# A minibinder against a Psychrobacter DUF6559 protein

The starting design was a 63-residue minibinder, two helices joined by a long loop, set against a DUF6559 family protein from an uncultured Psychrobacter species.

Target sequence: MKLFASYANFKKDCAIHAYMVRLPTMLSANYDRSERYTPEQVIKSIEISTLPQDYKSYAVAMFCDRDAFERYYQTADAPWVYDEIRAKIARLHFRGYISFSVADVYSVSDACNSSSSSGCSSDSGSSDGGGGD

Starting binder: SLRAEIERPMRLMDEIERDAERYRRRLAENGGRVNRFGAAPRFLSPENLRRNRRFLRALLRAV

Every structure and binding effect described here came from computation, and none from experiment.

Helix 1 of the binder ran from target Tyr7 past Cys14 and His17 to Val108, Ala111 and Cys112. The loop covered target Leu92, His93, Phe94 and Tyr97 and formed a salt bridge with Asp104. Helix 2 rested on target Leu3, Ser6, Tyr7 and Phe10. Each mutant was compared with the parent, meaning the best design up to that point.

## Helix 1 and the connecting loop

M13E+N35G was predicted to stabilize the complex. Binder Met13 had packed against target Phe10, which Glu13 only grazed. In the loop, Asn35 had brushed target Ser107 and Val108, and Gly35 brushed only Ser107. Some packing elsewhere was lost too, so the contacts did not explain the gain. Glycine may have eased the loop's backbone, but neither edit was tested alone. Both were carried forward.

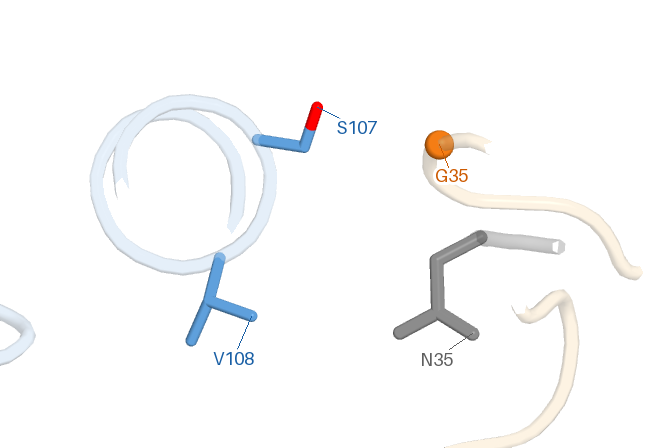
N35G beside target Ser107 and Val108, with the old side chain in gray, the new residue in orange and the target's residues in blue. These views use one predicted model apiece and draw its polar contacts as dashes; the text counts only contacts that most of the models share.

A40I ranked higher than its parent and was kept. Neither alanine nor isoleucine at this loop position held a steady contact with the target. A bulky, branched side chain could have helped by restricting the loop's shape, although the contacts offered no evidence for that.

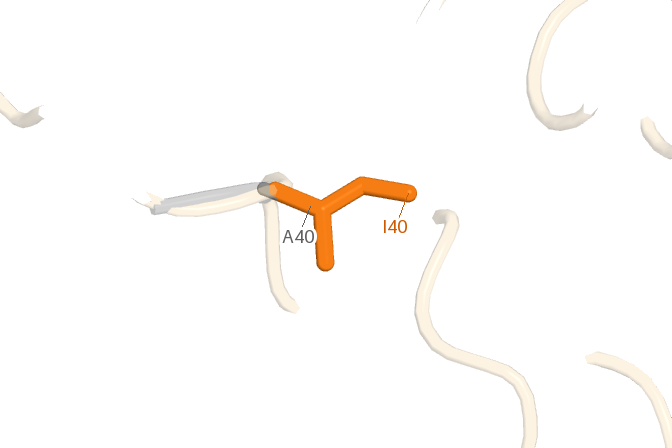
A40I, with no target residue close enough to be drawn.

P9M+R25N+R36V left the ranking about where it was, and the parent stayed. Binder Pro9 had packed only on target Tyr7, whereas Met9 also reached Phe10, Lys11 and Cys14, and binder Glu5 gained contacts with Tyr7 and Lys11. Meanwhile, Val36 gave up the salt bridge from Arg36 to target Asp104, and Asn25 lost a faint touch on target Ser115. Gains and losses may have cancelled, or each may have mattered little.

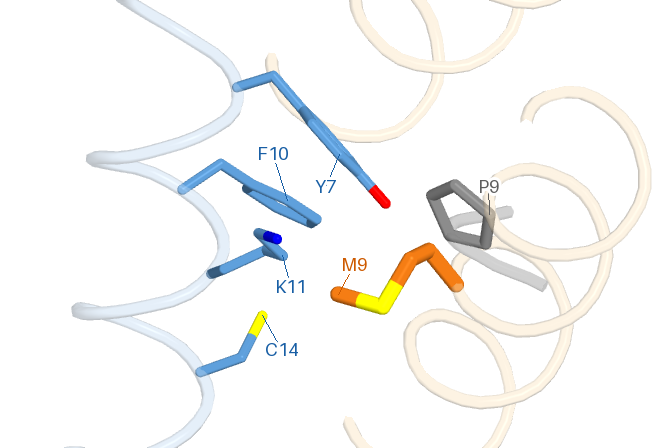
P9M with target Tyr7, Phe10, Lys11 and Cys14.

R25E+A39V+F43M had no clear effect on predicted stability and was set aside. Binder Met43 packed on target Asp13, His17, Leu92 and His93 just as Phe43 had, and kept the backbone hydrogen bond to Leu92. Val39 leaned more firmly on target Arg95 than alanine had, while Glu25 made no steady contact. The site around position 43 seemed able to take a flexible hydrophobic chain in place of a ring.

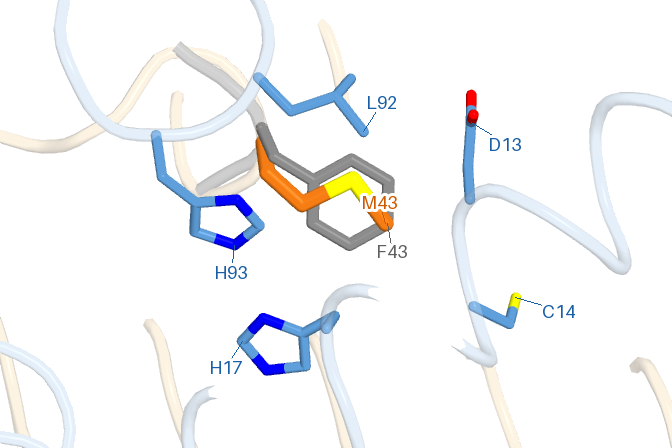
F43M among target Asp13, Cys14, His17, Leu92 and His93.

## Aromatic contacts from helix 2 and the loop

F55Y ranked level with the parent. In helix 2, Tyr55 retained the packing of Phe55 on target Leu3, Ser6, Tyr7 and Phe10 and added hydrogen bonding to the backbone at Leu3 and Tyr7. Binder Leu59 and Val63 also reached target Phe4. A hydroxyl must shed water to bond at an interface, which may be why the extra contacts brought no advantage. Phenylalanine stayed.

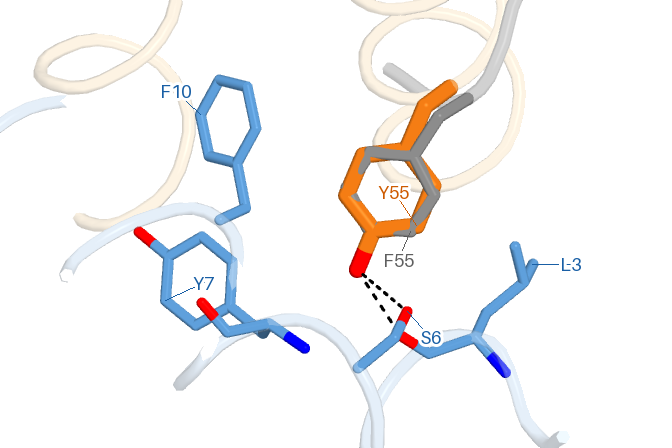
F55Y against target Leu3, Ser6, Tyr7 and Phe10.

With F37V, the ranking again hardly moved, and the edit was not adopted. Binder Phe37 had lain against target Phe94, Arg95, Tyr97 and Asp104, but the shorter valine held none of them, and binder Arg36 stopped packing on Asp104. An aromatic contact that looked substantial apparently contributed little overall.

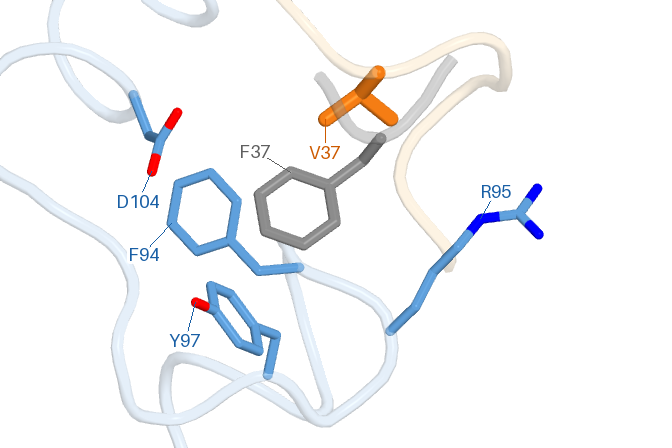
F37V near target Phe94, Arg95, Tyr97 and Asp104.

## Along the face of helix 1

D19I+P41N ranked far lower, and the mutant could not be placed on the target with confidence. In the parent, binder Asp19 had hydrogen-bonded to target His17, packed on His17 and Cys112, and formed a salt bridge with target Arg22. Binder Pro41 had rested on target His93. Isoleucine cannot supply those polar bonds, and asparagine lacks proline's rigidity, so either edit could have been responsible. Both were dropped.

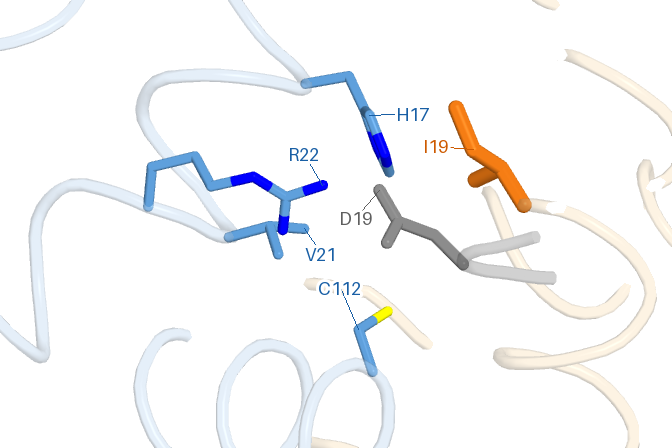
D19I, laid onto the parent's pose, with target His17, Val21, Arg22 and Cys112.

P9Y was predicted to stabilize the complex and became the new parent. Where proline had packed on target Tyr7 alone, the tyrosine spread over Tyr7, Phe10, Lys11 and Cys14. Binder Glu5 gained packing and a hydrogen bond with Tyr7, plus a salt bridge to Lys11. A broad ring plausibly suited this largely nonpolar surface, and removing proline may have regularized the helix. Methionine had made the same contacts without a net gain, though alongside other edits.

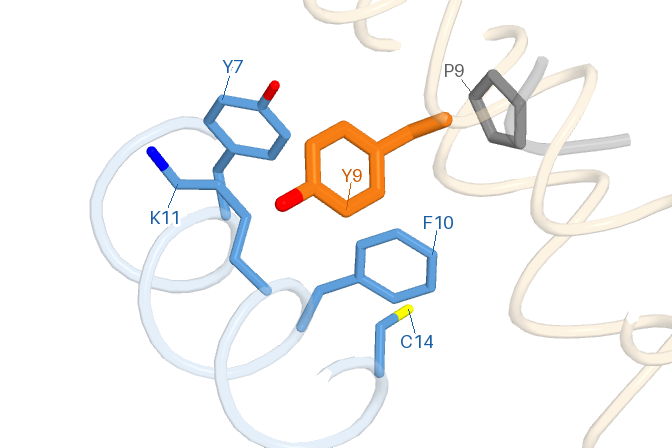
P9Y with target Tyr7, Phe10, Lys11 and Cys14.

D19L+E29A was predicted to destabilize the complex severely and was discarded. Binder Leu19 packed on target Val21, Arg22 and Cys112 but lost the hydrogen bond to His17. The disturbance spread: binder Tyr9 left target Tyr7, and Arg42 lost its backbone bond to target Leu92. Position 29 had no steady contact before or after. As with isoleucine, a hydrophobic replacement for Asp19 accompanied a large drop, which made the lost carboxylate the likely cause, though it was never isolated.

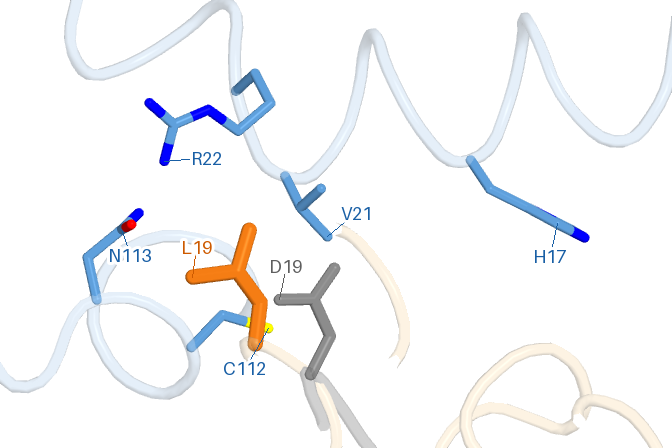
D19L among target His17, Val21, Arg22, Cys112 and Asn113.

## Around target Leu92 and Arg95

R42N made no appreciable difference to the ranking, so arginine remained. Like Arg42, binder Asn42 hydrogen-bonded to the backbone of target Arg91 and paired its own backbone with that of Leu92. A bond between main chains requires no particular side chain, and the positive charge here appeared dispensable.

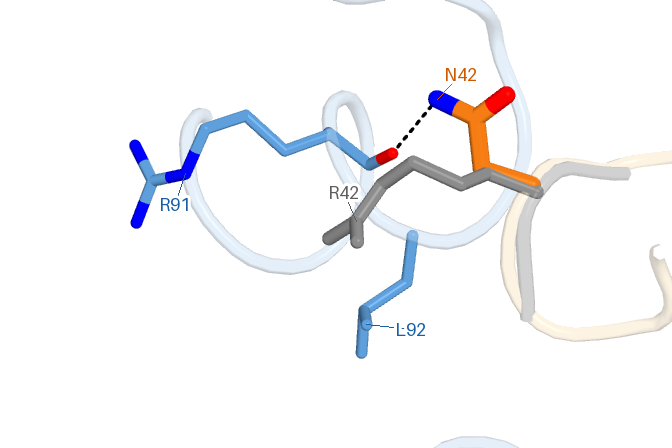
R42N beside target Arg91 and Leu92.

F37H also ranked with the parent and was not kept. Binder His37 still packed on target Phe94, lost Tyr97, and replaced packing on Asp104 with a hydrogen bond. The backbone of binder Ile40 gained a bond to target Arg95. Together with the valine result, this suggested that position 37 was indifferent to considerable changes in size and polarity.

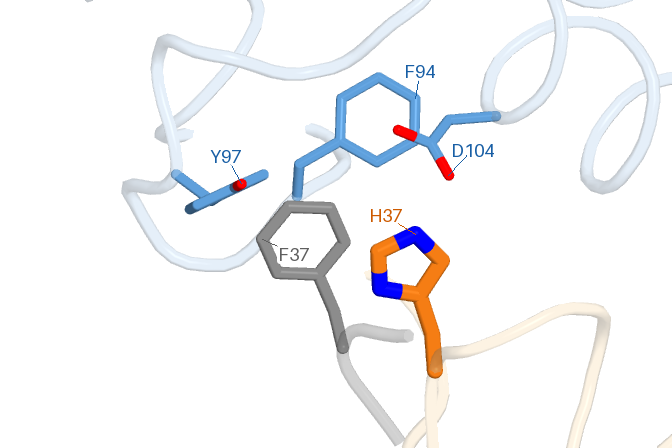
F37H with target Phe94, Tyr97 and Asp104.

A39G+R42Y+N52R ranked higher, and all three edits were carried forward. Binder Tyr42 gave up the bond to the backbone of target Arg91, kept the main-chain pairing with Leu92 and added packing on that leucine. Gly39 only skimmed target Arg95, as alanine had, but neighbouring Gly38 gained a backbone hydrogen bond to it. Arg52 packed on target Phe10, like Asn52 before it. Better hydrophobic cover and a more pliable loop were both plausible reasons, and no single edit could be credited.

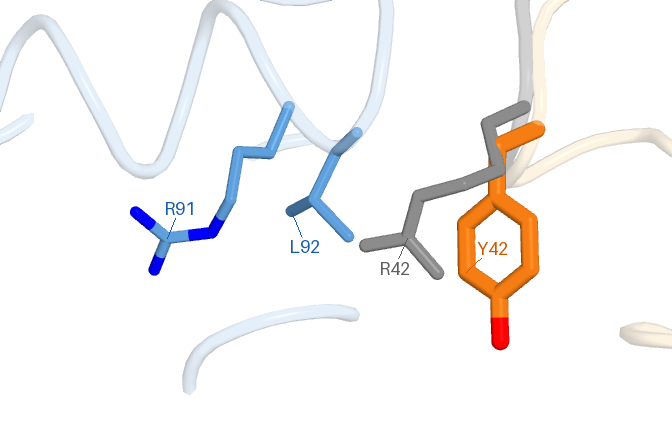
R42Y beside target Arg91 and Leu92.

## Helix 1 and the target's Ser/Gly-rich tail

Y9I+V34M was predicted to destabilize the complex, and the parent stood. Binder Ile9 kept target Tyr7, Phe10 and Lys11 but fell short of Cys14, while Met34 kept target Ala111 and lost Ser107. In the loop, Tyr42 no longer packed on target Leu92, and the backbone bond to target Arg95 moved from Gly38 to Phe37. The cost could have come from either edit or from the loop's adjustment.

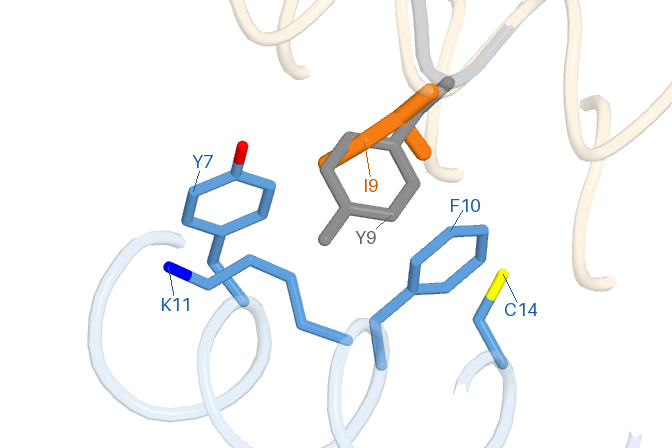
Y9I with target Tyr7, Phe10, Lys11 and Cys14.

R8D was essentially neutral in predicted stability and was left out. Neither arginine nor aspartate at this helix 1 position made a steady target contact, which probably explained why even a charge reversal went unnoticed.

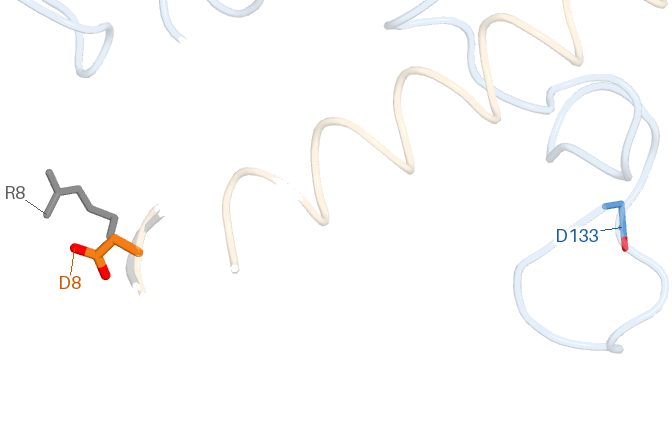
R8D near target Asp133.

L12V+G35N+R54A ranked neither higher nor lower and was not retained. Binder Val12 left target Cys14 and packed on Gly131 in the target's tail. The restored Asn35 hydrogen-bonded to target Ser107, and position 54 stayed out of contact. Elsewhere, binder Ala62 reached target Phe4, while Asp19, Tyr23 and Arg36 each lost some packing. In this setting, at least, glycine was not essential at position 35.

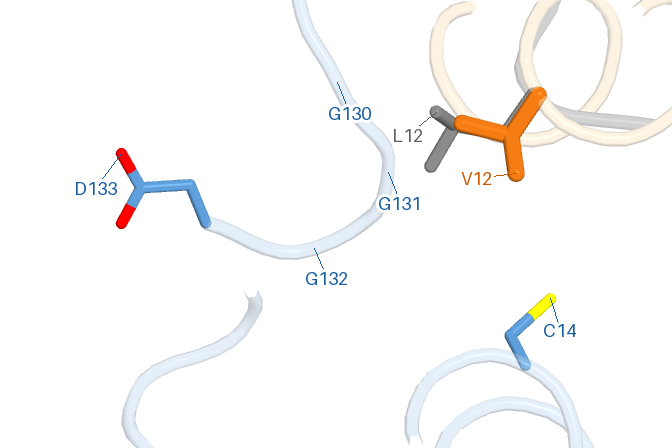
L12V with target Cys14 and the tail from Gly130 to Asp133.

For E15R+E29Q+R36E, the ranking was about unchanged, so the parent remained. Binder Arg15 reached target Ser127, where glutamate had held nothing, and Gln29 stayed clear of the target. Glu36 lost the salt bridge with target Asp104 and scarcely met that residue. That even an acid was tolerated here suggested the salt bridge was worth little, unless the other edits compensated.

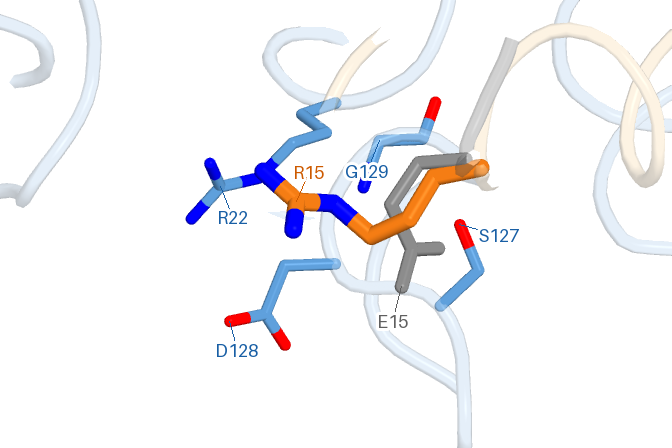
E15R near target Arg22, Ser127, Asp128 and Gly129.

L12N matched the parent in rank and was not taken up. Binder Asn12 exchanged the leucine's packing on target Cys14 for contact with target Asp128. As with valine, losing Cys14 carried no evident cost. Tails rich in serine and glycine are usually flexible, so the replacement contacts deserved only limited trust.

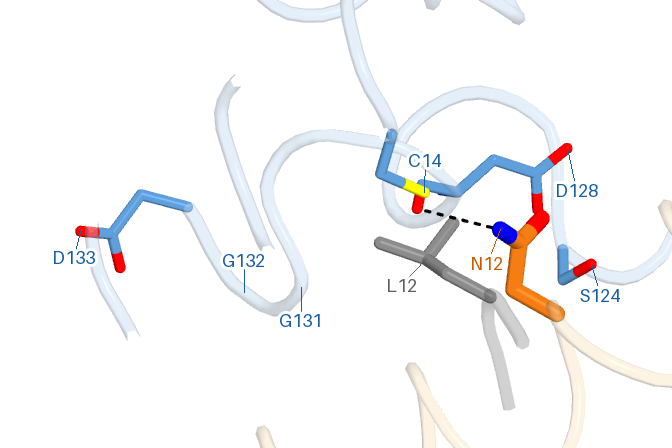
L12N with target Cys14, Ser124, Asp128 and Gly131 to Asp133.

## The ends of helix 1

Y23E ranked far lower than the parent and was rejected. Binder Tyr23 had covered target Val108, Ala111 and Cys112, whereas glutamate merely grazed Ala111. Binder Val34 also lost its hold on target Ser107 and Ala111, and Phe37 stopped packing on target Arg95. A charged side chain was probably a poor match for this nonpolar patch, and the ring may also have supported the start of the loop.

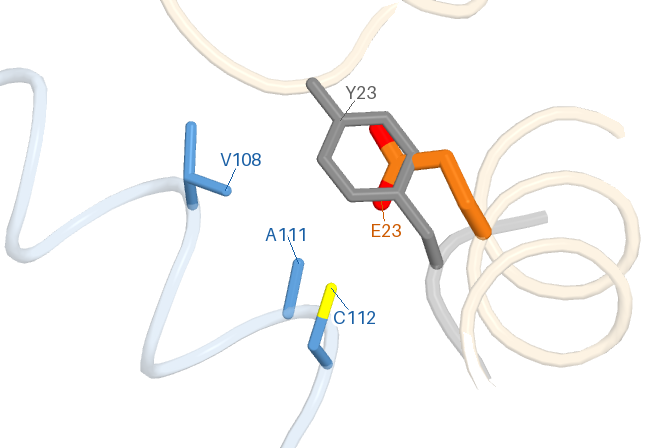
Y23E facing target Val108, Ala111 and Cys112.

I6V+Y9Q+R36Q came out about even with the parent, which was retained. Binder Val6 brushed target Tyr7 as isoleucine had, and Gln9 packed on Tyr7 alone. Gln36 replaced the salt bridge to target Asp104 with a hydrogen bond, and binder Glu13 and Arg52 gained contacts with target Phe10. Since the tyrosine's broad footprint could be lost without a net penalty, coverage alone did not explain position 9. Relief from proline may have been part of the earlier gain.

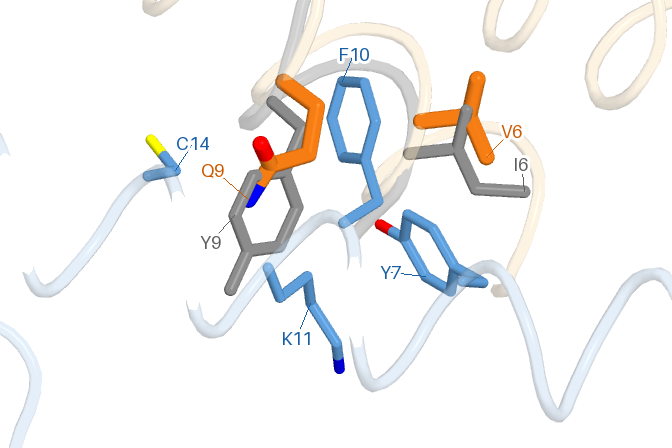
Y9Q and I6V with target Tyr7, Phe10, Lys11 and Cys14.

## What this target wants from a binder

The best design carried P9Y+M13E+N35G+A39G+A40I+R42Y+N52R. It ranked far higher than the starting design, and its interface was predicted with confidence.

Final binder: SLRAEIERYMRLEDEIERDAERYRRRLAENGGRVGRFGGIPYFLSPENLRRRRRFLRALLRAV

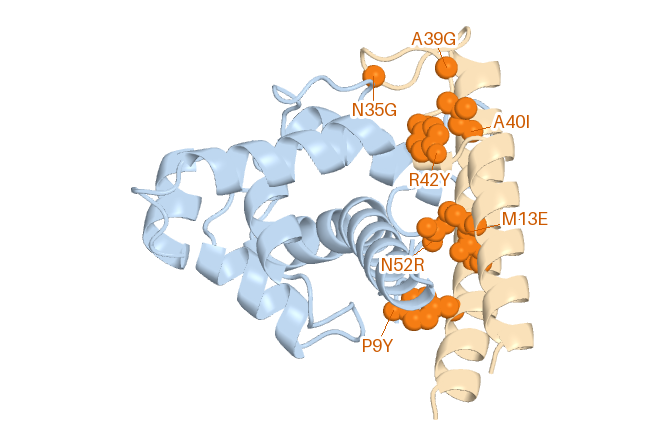
The whole final complex, with the target in pale blue, the binder in pale orange and the side chains that differ from the start as orange spheres.

The predictions most clearly favored keeping two residues in binder helix 1: the aromatic Tyr23 over target Val108, Ala111 and Cys112, and the acidic Asp19 beside target His17. The changes to avoid were an acid at position 23 and, judging from combined edits, a hydrophobic side chain at 19. At position 9, tyrosine was preferred to proline against target Tyr7, Phe10, Lys11 and Cys14, although glutamine was tolerated in combination.

In the loop, the predictions favored isoleucine over alanine at 40, despite its lack of steady target contact. They were also consistent with preserving the backbone pairing of positions 42 and 43 with target Leu92, with phenylalanine or methionine at 43. Glu13, Gly35, Gly39, Tyr42 and Arg52 were favored only as members of groups. Pro41 and Val34 were safest left alone, since each had changed only in a lower-ranking mutant.

In helix 2, either phenylalanine or tyrosine at 55 suited the surface formed by target Leu3, Ser6, Tyr7 and Phe10. Binder positions 8, 12, 36 and 37 were permissive, and reaching for the target's tail brought no predicted benefit.